# Exploring a minibinder against a DUF4365 protein

Our target was a DUF4365 domain-containing protein from Nocardioidaceae: MSHQTLDLSAAVGRNAVAYVSKVCAQAHIGLTETRAGEDVLAIDATIDYHEQGIRVQIKGTTGRSLVAHGGQFTVPIEDAWREKWQRNRSAAYFILVLMSRDVDSWFALGATETLAASYALWARVDDLPDTATHVVFDRSVRFSSETLAGWHQQLMTAGYGDPGGDS

We began with this 85-residue minibinder: MSRASVRKIRRNLLEDGDAAFLVDLEIAKDHGRSAARAVDFFADELGLPADDRDELRDYIEDNLDSLGDDAAEEIVEAAEEIARR

Backbone model:
Amino acid sequence: MSHQTLDLSAAVGRNAVAYVSKVCAQAHIGLTETRAGEDVLAIDATIDYHEQGIRVQIKGTTGRSLVAHGGQFTVPIEDAWREKWQRNRSAAYFILVLMSRDVDSWFALGATETLAASYALWARVDDLPDTATHVVFDRSVRFSSETLAGWHQQLMTAGYGDPGGDS
Amino acid sequence: MSRASVRKIRRNLLEDGDAAFLVDLEIAKDHGRSAARAVDFFADELGLPADDRDELRDYIEDNLDSLGDDAAEEIVEAAEEIARR
Repeated sequence: MSHQTLDLSAAVGRNAVAYVSKVCAQAHIGLTETRAGEDVLAIDATIDYHEQGIRVQIKGTTGRSLVAHGGQFTVPIEDAWREKWQRNRSAAYFILVLMSRDVDSWFALGATETLAASYALWARVDDLPDTATHVVFDRSVRFSSETLAGWHQQLMTAGYGDPGGDS
Repeated sequence: MSRASVRKIRRNLLEDGDAAFLVDLEIAKDHGRSAARAVDFFADELGLPADDRDELRDYIEDNLDSLGDDAAEEIVEAAEEIARR
């Protein structure tokens, strides 16, 4: 008997979080998710560095909600999201996980390996203008384990890494 | 390639700016996979006749590695050129 409990939108969201979780695991960095029941298309999470967590929002998409223009994808945002990101004046990032509309292609299972047919982009969102209505993703700015190291370096140089810091 | 099919492709990729096909193409390119399924989904969504789907697929497969950030414009231009033959 099938006990399917997720519609496509929820499955897309779960696949996106799983993608980010695997990247974090590869980098030896924790990921703490907020419960997904309120907004299955955009999920709040924390990247758990030793020094402190940083906020991320994760959105999965098959591209239907994206507008392409040159080397950029744009995603409309809600005022509540923007206000949330700006509230604490600390870095916050948006991770966009892109996957095929063909759900059967998301994973190819081999005898000794699994190919996950997705990729991800990211953008910083705590510094958006108060009037912003969208987030712009540069299609060359891929999310990877190197991204996590870069975010940590940015955290350390923004004053957190100074002993007795003034931030 | 019929002019009706060119109009549908142009509307989707340039006027609407729908990124779904571009995402599918990028995934195929990144993973060294054929783009044929991506073209089939796109053509089905637009209601393209089978001959027009085949022409689009041939172009995409022959040019997948060279399509970049301008892919939407390049695909529409190619469809227009094929339609003029």

The site on the target took in a loop around Gly63 and Leu66, strand residues including Phe73, Leu98, Met99 and Tyr119, and charged loop residues such as Arg101, Asp102 and Arg142. The binder met it mainly with helix 2, the loop leading into that helix, and part of helix 3.

Every structure and every verdict on binding here came from prediction, not measurement. Each mutant was made from the current lead, initially the starting design, and compared with it.

## The loop before helix 2 and its surroundings

The first mutant changed glycine 17 to alanine and aspartate 30 to glutamate. Gly17 had shared a backbone hydrogen bond with target Ala68, and Asp30 a salt bridge with target Arg142. The pair was predicted to reduce affinity sharply. No reliable pose emerged, so contacts could not tell us which change mattered.

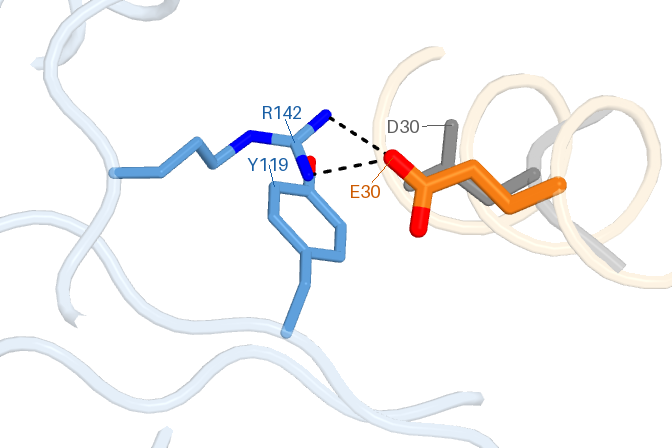
Aspartate 30 to glutamate beside target Tyr119 and Arg142, with the old side chain gray, the new one orange and target residues blue. Here and below, any dashes link polar atoms that lie close in one sampled model; the discussion ignores those that don't recur across predictions.

Next came aspartate 18 to leucine and glutamate 45 to tryptophan. Asp18 had grazed target Gly63, Arg64 and Leu66, while Glu45, on helix 3, brushed target Arg101. The predicted effect on binding was a decrease. Leu18 found no lasting partner, and Trp45 only skimmed target Arg64 and Arg101. Binder Gly17 lost its backbone bond, and Asp24 its salt bridge to target Arg101. Removing acids near arginines may have been costly.

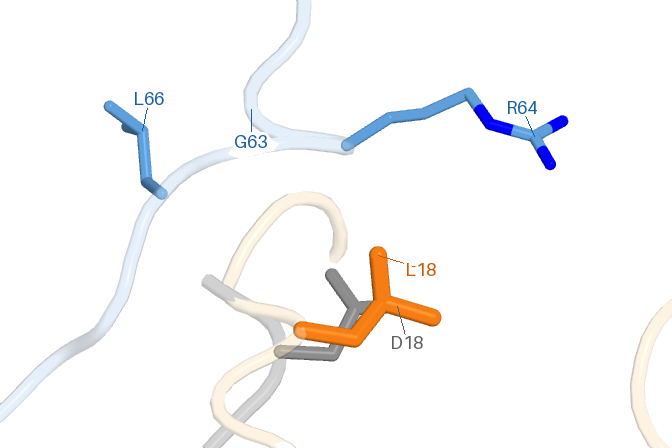
Aspartate 18 to leucine, with target Gly63, Arg64 and Leu66.

Another mutant combined alanine 19 to threonine with phenylalanine 42 to arginine. Ala19, in the loop, had rested against target Leu66 and Phe73; Phe42, on helix 3, just reached target Arg101. Modelled binding stayed about level, and the current lead was retained. Thr19 hydrogen-bonded to the target backbone at Gly63 and Leu66, while Arg42 held no contact. Losses elsewhere, including binder Gly17's bond and Val23's packing against target Phe73, perhaps cancelled the gains.

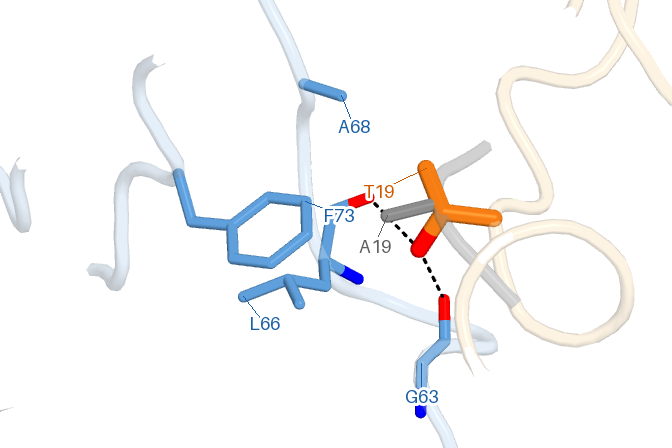
Alanine 19 to threonine among target Gly63, Leu66, Ala68 and Phe73.

Then came aspartate 16 to glycine and glutamate 45 to lysine, replacing residues that lightly touched target Val67 and Arg101, respectively. Computationally, this mutant bound far less favorably than the current lead. It could not be placed with confidence, so a floppier loop or repulsion from target Arg101 remained only guesses.

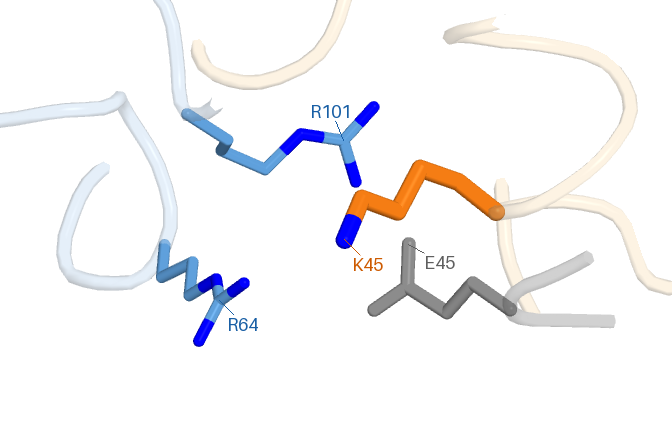
Glutamate 45 to lysine near target Arg64 and Arg101, with the mutant laid onto the earlier design's pose.

The following mutant changed aspartate 18 to tryptophan and alanine 19 to glutamine, where the binder had skirted the target's Gly63 loop and leaned on its Leu66 and Phe73. With both introduced, binding was expected to weaken. Trp18 made no stable contact, and Gln19 lay against target Leu66 and Ala68 without packing against Phe73. Binder Gly17's bond disappeared too. The larger side chains may have fitted this loop poorly.

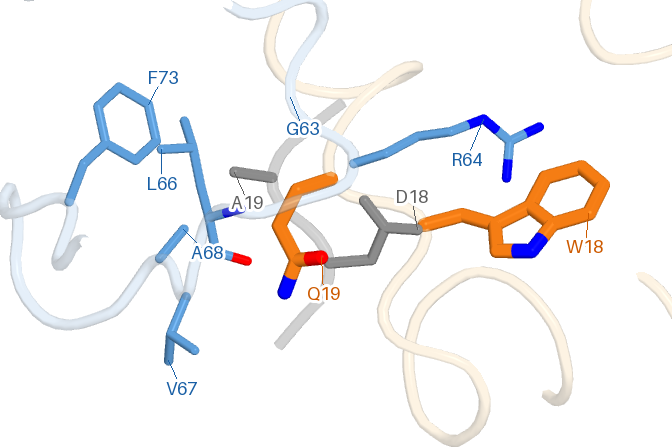
Alanine 19 to glutamine and aspartate 18 to tryptophan, with target residues including Gly63, Leu66, Ala68 and Phe73.

## Behind the contact surface

Now we came to leucine 48 to phenylalanine, in a loop, and isoleucine 60 to valine, in helix 4. Neither original residue had a persistent contact with the target. The pair was predicted to enhance affinity, and this mutant became the current lead.

The new residues also stayed off the target, while binder Gly17's bond and Asp24's salt bridge were lost. The contacts therefore did not explain the gain, though altered packing within the binder was one possibility.

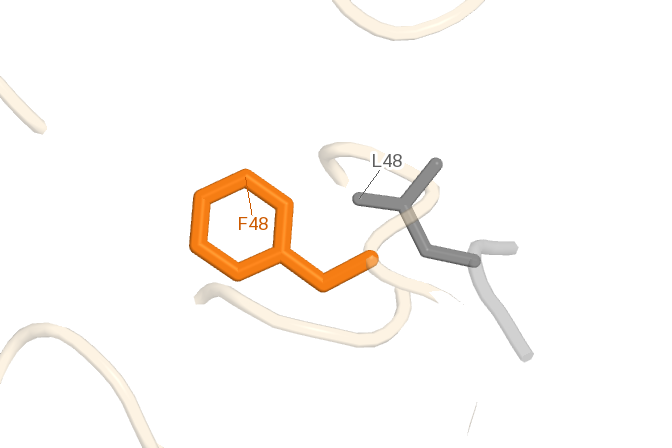
Leucine 48 to phenylalanine, with no target residue close enough to draw.

On that background came glutamate 15 to aspartate, in helix 1, and aspartate 65 to proline, in helix 4, again at positions without regular target partners. The computed change in binding was an increase, and the current lead now carried these changes as well.

Neither new residue engaged the target. However, binder Asp18 now nestled against target Gly63 and Arg64, and Ala20 gained a backbone hydrogen bond with that glycine. A shorter acid or a more rigid proline may have reseated the loop indirectly, but their effects could not be separated.

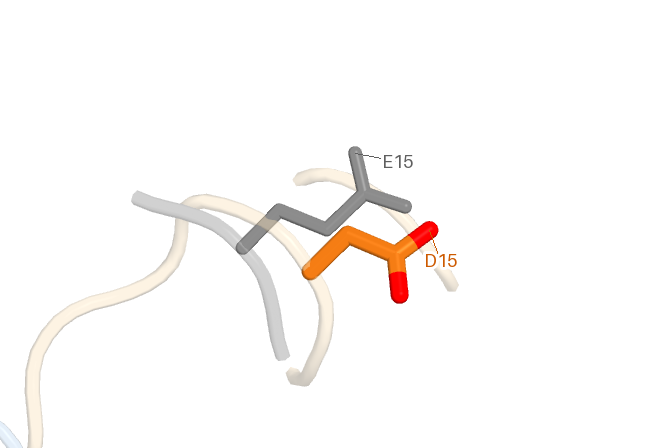
Glutamate 15 to aspartate, with no target residue near enough to show.

## Helix 2 and its flanks

The next changes were leucine 22 to phenylalanine and arginine 37 to lysine. Leu22, on helix 2, had grazed target Ala68; Arg37, on helix 3, had formed a salt bridge with target Asp102 and lain against Ser105. Relative to the current lead, predicted binding deteriorated greatly. Phe22 still scarcely reached Ala68, and Lys37 kept only the bridge. Binder Asp18, Asp24 and Arg33 lost packing while other contacts appeared, suggesting an unfavorable shift across the interface.

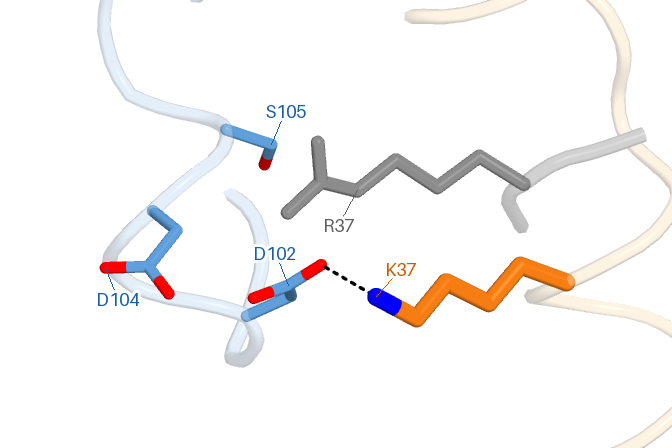
Arginine 37 to lysine, with target Asp102, Asp104 and Ser105.

Within helix 2, alanine 20 to glycine accompanied isoleucine 27 to glutamine. Ala20 had bonded to target Gly63, and Ile27 had packed against target Met99, Ala117 and Tyr119. In the calculation, this mutant bound less well than the current lead. Gly20 lost the bond; Gln27 kept Tyr119 and hydrogen-bonded to Ala117's backbone, but left Met99. New polar contacts apparently did not repay lost hydrophobic packing, and glycine may have loosened the helix.

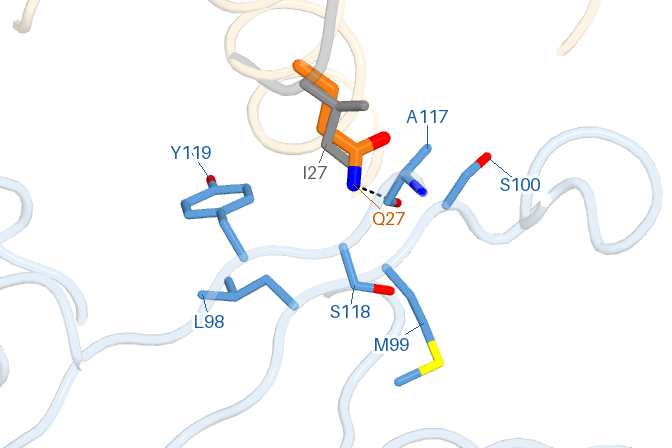
Isoleucine 27 to glutamine, with target residues including Met99, Ala117 and Tyr119.

Alanine 19 to proline came with phenylalanine 42 to lysine. In the current lead, Ala19 shared backbone hydrogen bonds with target Gly63 and Leu66, and Phe42 lay against target Arg101. Introducing both was expected to weaken binding considerably. Pro19 touched a broad patch, but those bonds vanished, as did Ala20's, and Lys42 hardly met Arg101. Proline's lack of an amide hydrogen plausibly contributed, as might placing lysine near arginine.

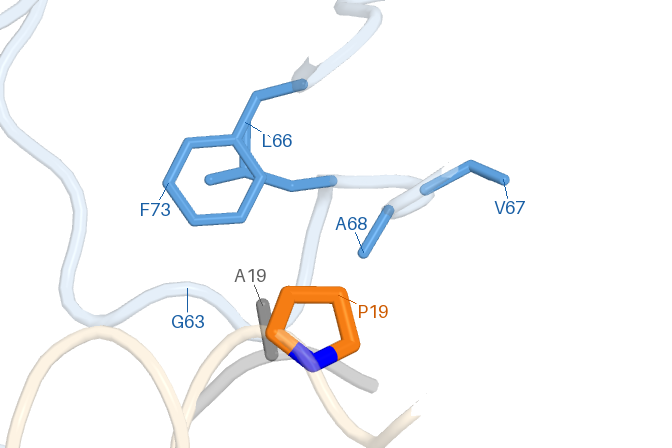
Alanine 19 to proline among target Gly63, Leu66, Val67, Ala68 and Phe73.

Another mutant paired aspartate 18 to proline with phenylalanine 42 to leucine. Asp18 had lain along target Gly63 to Ser65, hydrogen-bonding to the serine's backbone, while Phe42 met target Arg101. This combination was predicted to reduce affinity severely. Pro18 came away from the target, Leu42 only brushed Arg101, and binder Ala19 and Ala20 lost their backbone bonds. Proline may have bent the loop out of register.

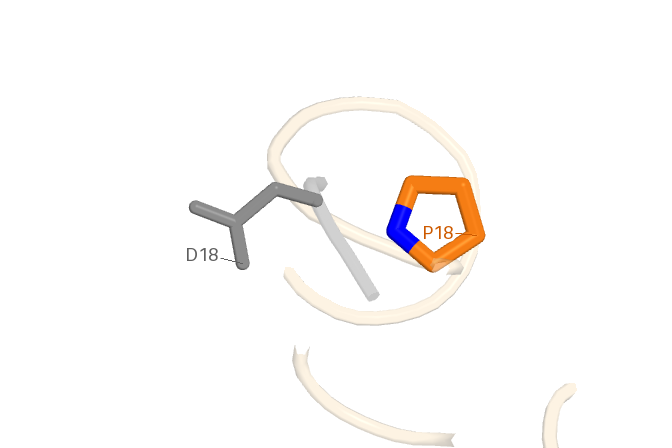
Aspartate 18 to proline, with the old binder laid onto the new pose and no target residue close enough to draw.

Back on helix 2 came valine 23 to serine and aspartate 30 to glutamate. Val23 had sat against target Leu98 and Met99, and Asp30 had paired with target Arg142. The computed result was a large decrease in binding. Glu30 preserved the salt bridge, whereas Ser23 merely skimmed target Leu98 and Tyr119. Lost hydrophobic packing seemed a likely cause, although Glu30 had now appeared in two poor mutants and could not be cleared.

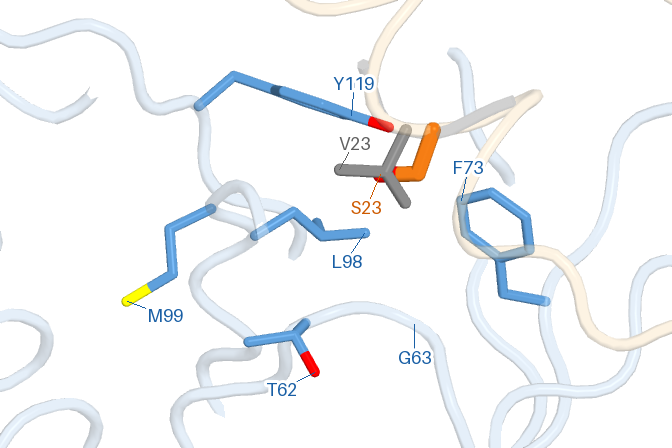
Valine 23 to serine, with target residues including Phe73, Leu98, Met99 and Tyr119.

## The strand surface and its charged rim

Isoleucine 27 to valine was joined by aspartate 69 to histidine. Ile27 had covered target Met99, Ala117 and Tyr119; Asp69, in a loop, had touched target Gly70 and Gly71 and formed a salt bridge with Arg139. Against the current lead, modelled binding declined. Val27 no longer reached Met99, and His69 kept its neighbors without the bridge. Both shorter reach and lost charge could have mattered.

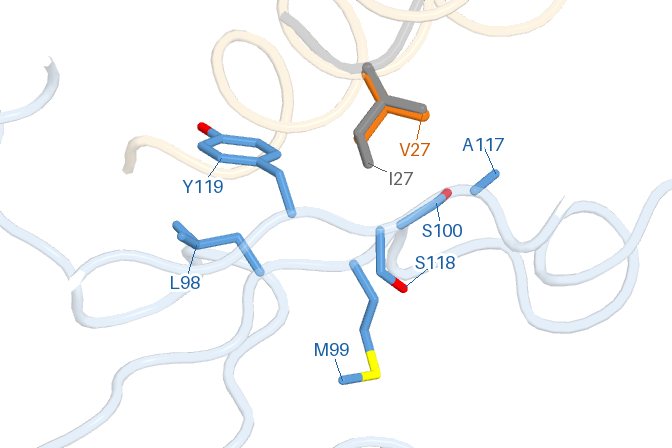
Isoleucine 27 to valine, with target residues including Met99, Ala117 and Tyr119.

Then came histidine 31 to glutamine and arginine 37 to glutamate. His31 had rested on target Leu115 and Ala117, and Arg37 had paired with target Asp102. Computationally, the mutant bound less favorably than the current lead. Gln31 retained Leu115 and hydrogen-bonded to target Ala116's backbone, but Glu37 had no lasting partner. Facing an acid with another acid probably turned attraction into repulsion.

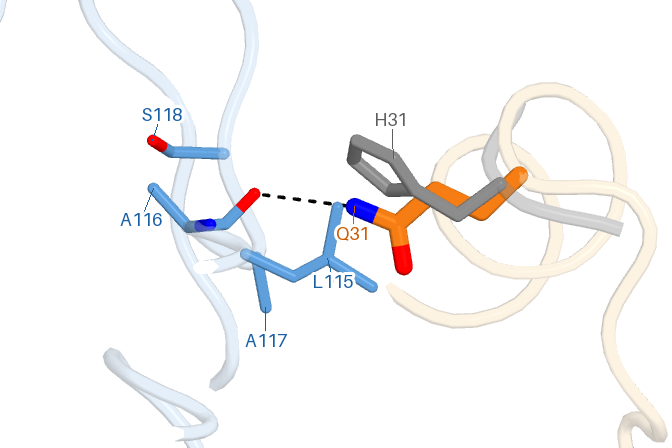
Histidine 31 to glutamine beside target Leu115, Ala116, Ala117 and Ser118.

Histidine 31 to glutamine also appeared with valine 23 to phenylalanine, altering the residues over target Leu115 and Ala117 and over Leu98 and Met99, respectively. With these introduced, binding was expected to weaken greatly. Gln31 behaved as before, and Phe23 added target Tyr119 to its partners. Yet binder Ala19 left target Phe73, and Glu26 switched its salt bridge from target Arg142 to Arg139. The bulky ring may have displaced its neighbors.

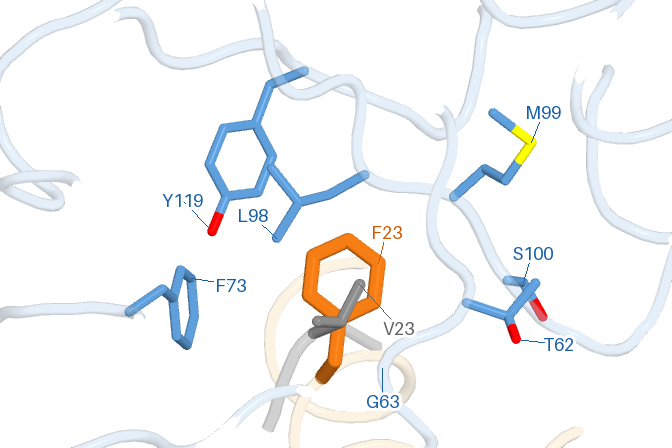
Valine 23 to phenylalanine, with target residues including Phe73, Leu98, Met99 and Tyr119.

Aspartate 24 to serine came with aspartate 69 to glutamate. Asp24 had both hydrogen-bonded to and packed against target Ser100, while Asp69 had paired with target Arg139. These changes were predicted to reduce affinity. Ser24 kept only the hydrogen bond, Glu69 stayed on target Gly70 and Gly71 without the salt bridge, and binder Val23 lost target Met99. Side-chain length seemed to matter alongside charge.

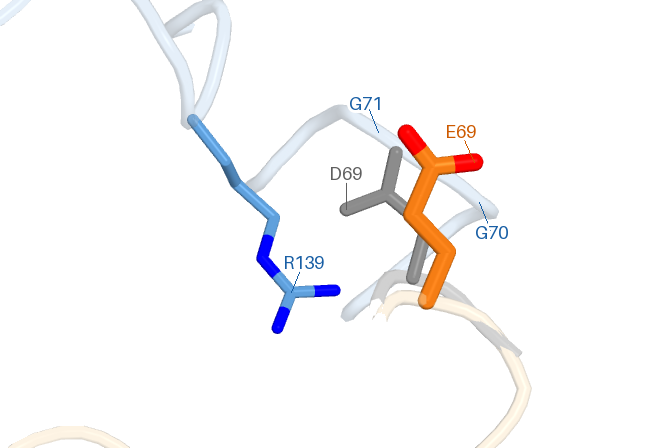
Aspartate 69 to glutamate, with target Gly70, Gly71 and Arg139.

## The whole interface

The best design overall carried glutamate 15 to aspartate, leucine 48 to phenylalanine, isoleucine 60 to valine and aspartate 65 to proline: MSRASVRKIRRNLLDDGDAAFLVDLEIAKDHGRSAARAVDFFADELGFPADDRDELRDYVEDNLPSLGDDAAEEIVEAAEEIARR

It was predicted to bind far better than the start, with a confidently modelled interface, although none of the changed residues steadily touched the target.

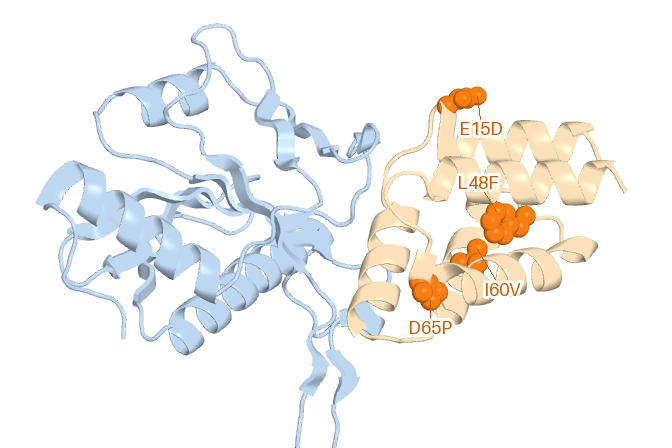
The final complex, with the target pale blue, the binder pale orange and side chains that differ from the start as orange spheres.

So what did this target want? The predictions favored a binder with Asp18, Ala19 and Ala20 lying close enough to hydrogen-bond to the target backbone between Gly63 and Leu66. They favored medium-sized hydrophobic side chains on helix 2, with Val23 against target Leu98 and Met99, and Ile27 against target Met99, Ala117 and Tyr119. Nearby, rings provided packing: binder His31 on target Leu115 and Ala117, and binder Phe41 and Phe42 on target Arg101.

Around that center, the favored design matched charges. Binder Glu26 and Asp30 met target Arg142, Glu45 met target Arg101, Asp69 met target Arg139, and Arg37 met target Asp102, while Asp24 hydrogen-bonded to target Ser100.

Because the changes came in pairs, individual blame remained tentative. Still, the predictions argued against proline or bulky residues at binder positions 18 and 19, a small polar or large aromatic residue at 23, a shorter or polar one at 27, and reversed charges on the rim. They favored keeping these contact residues while adjusting the scaffold behind them.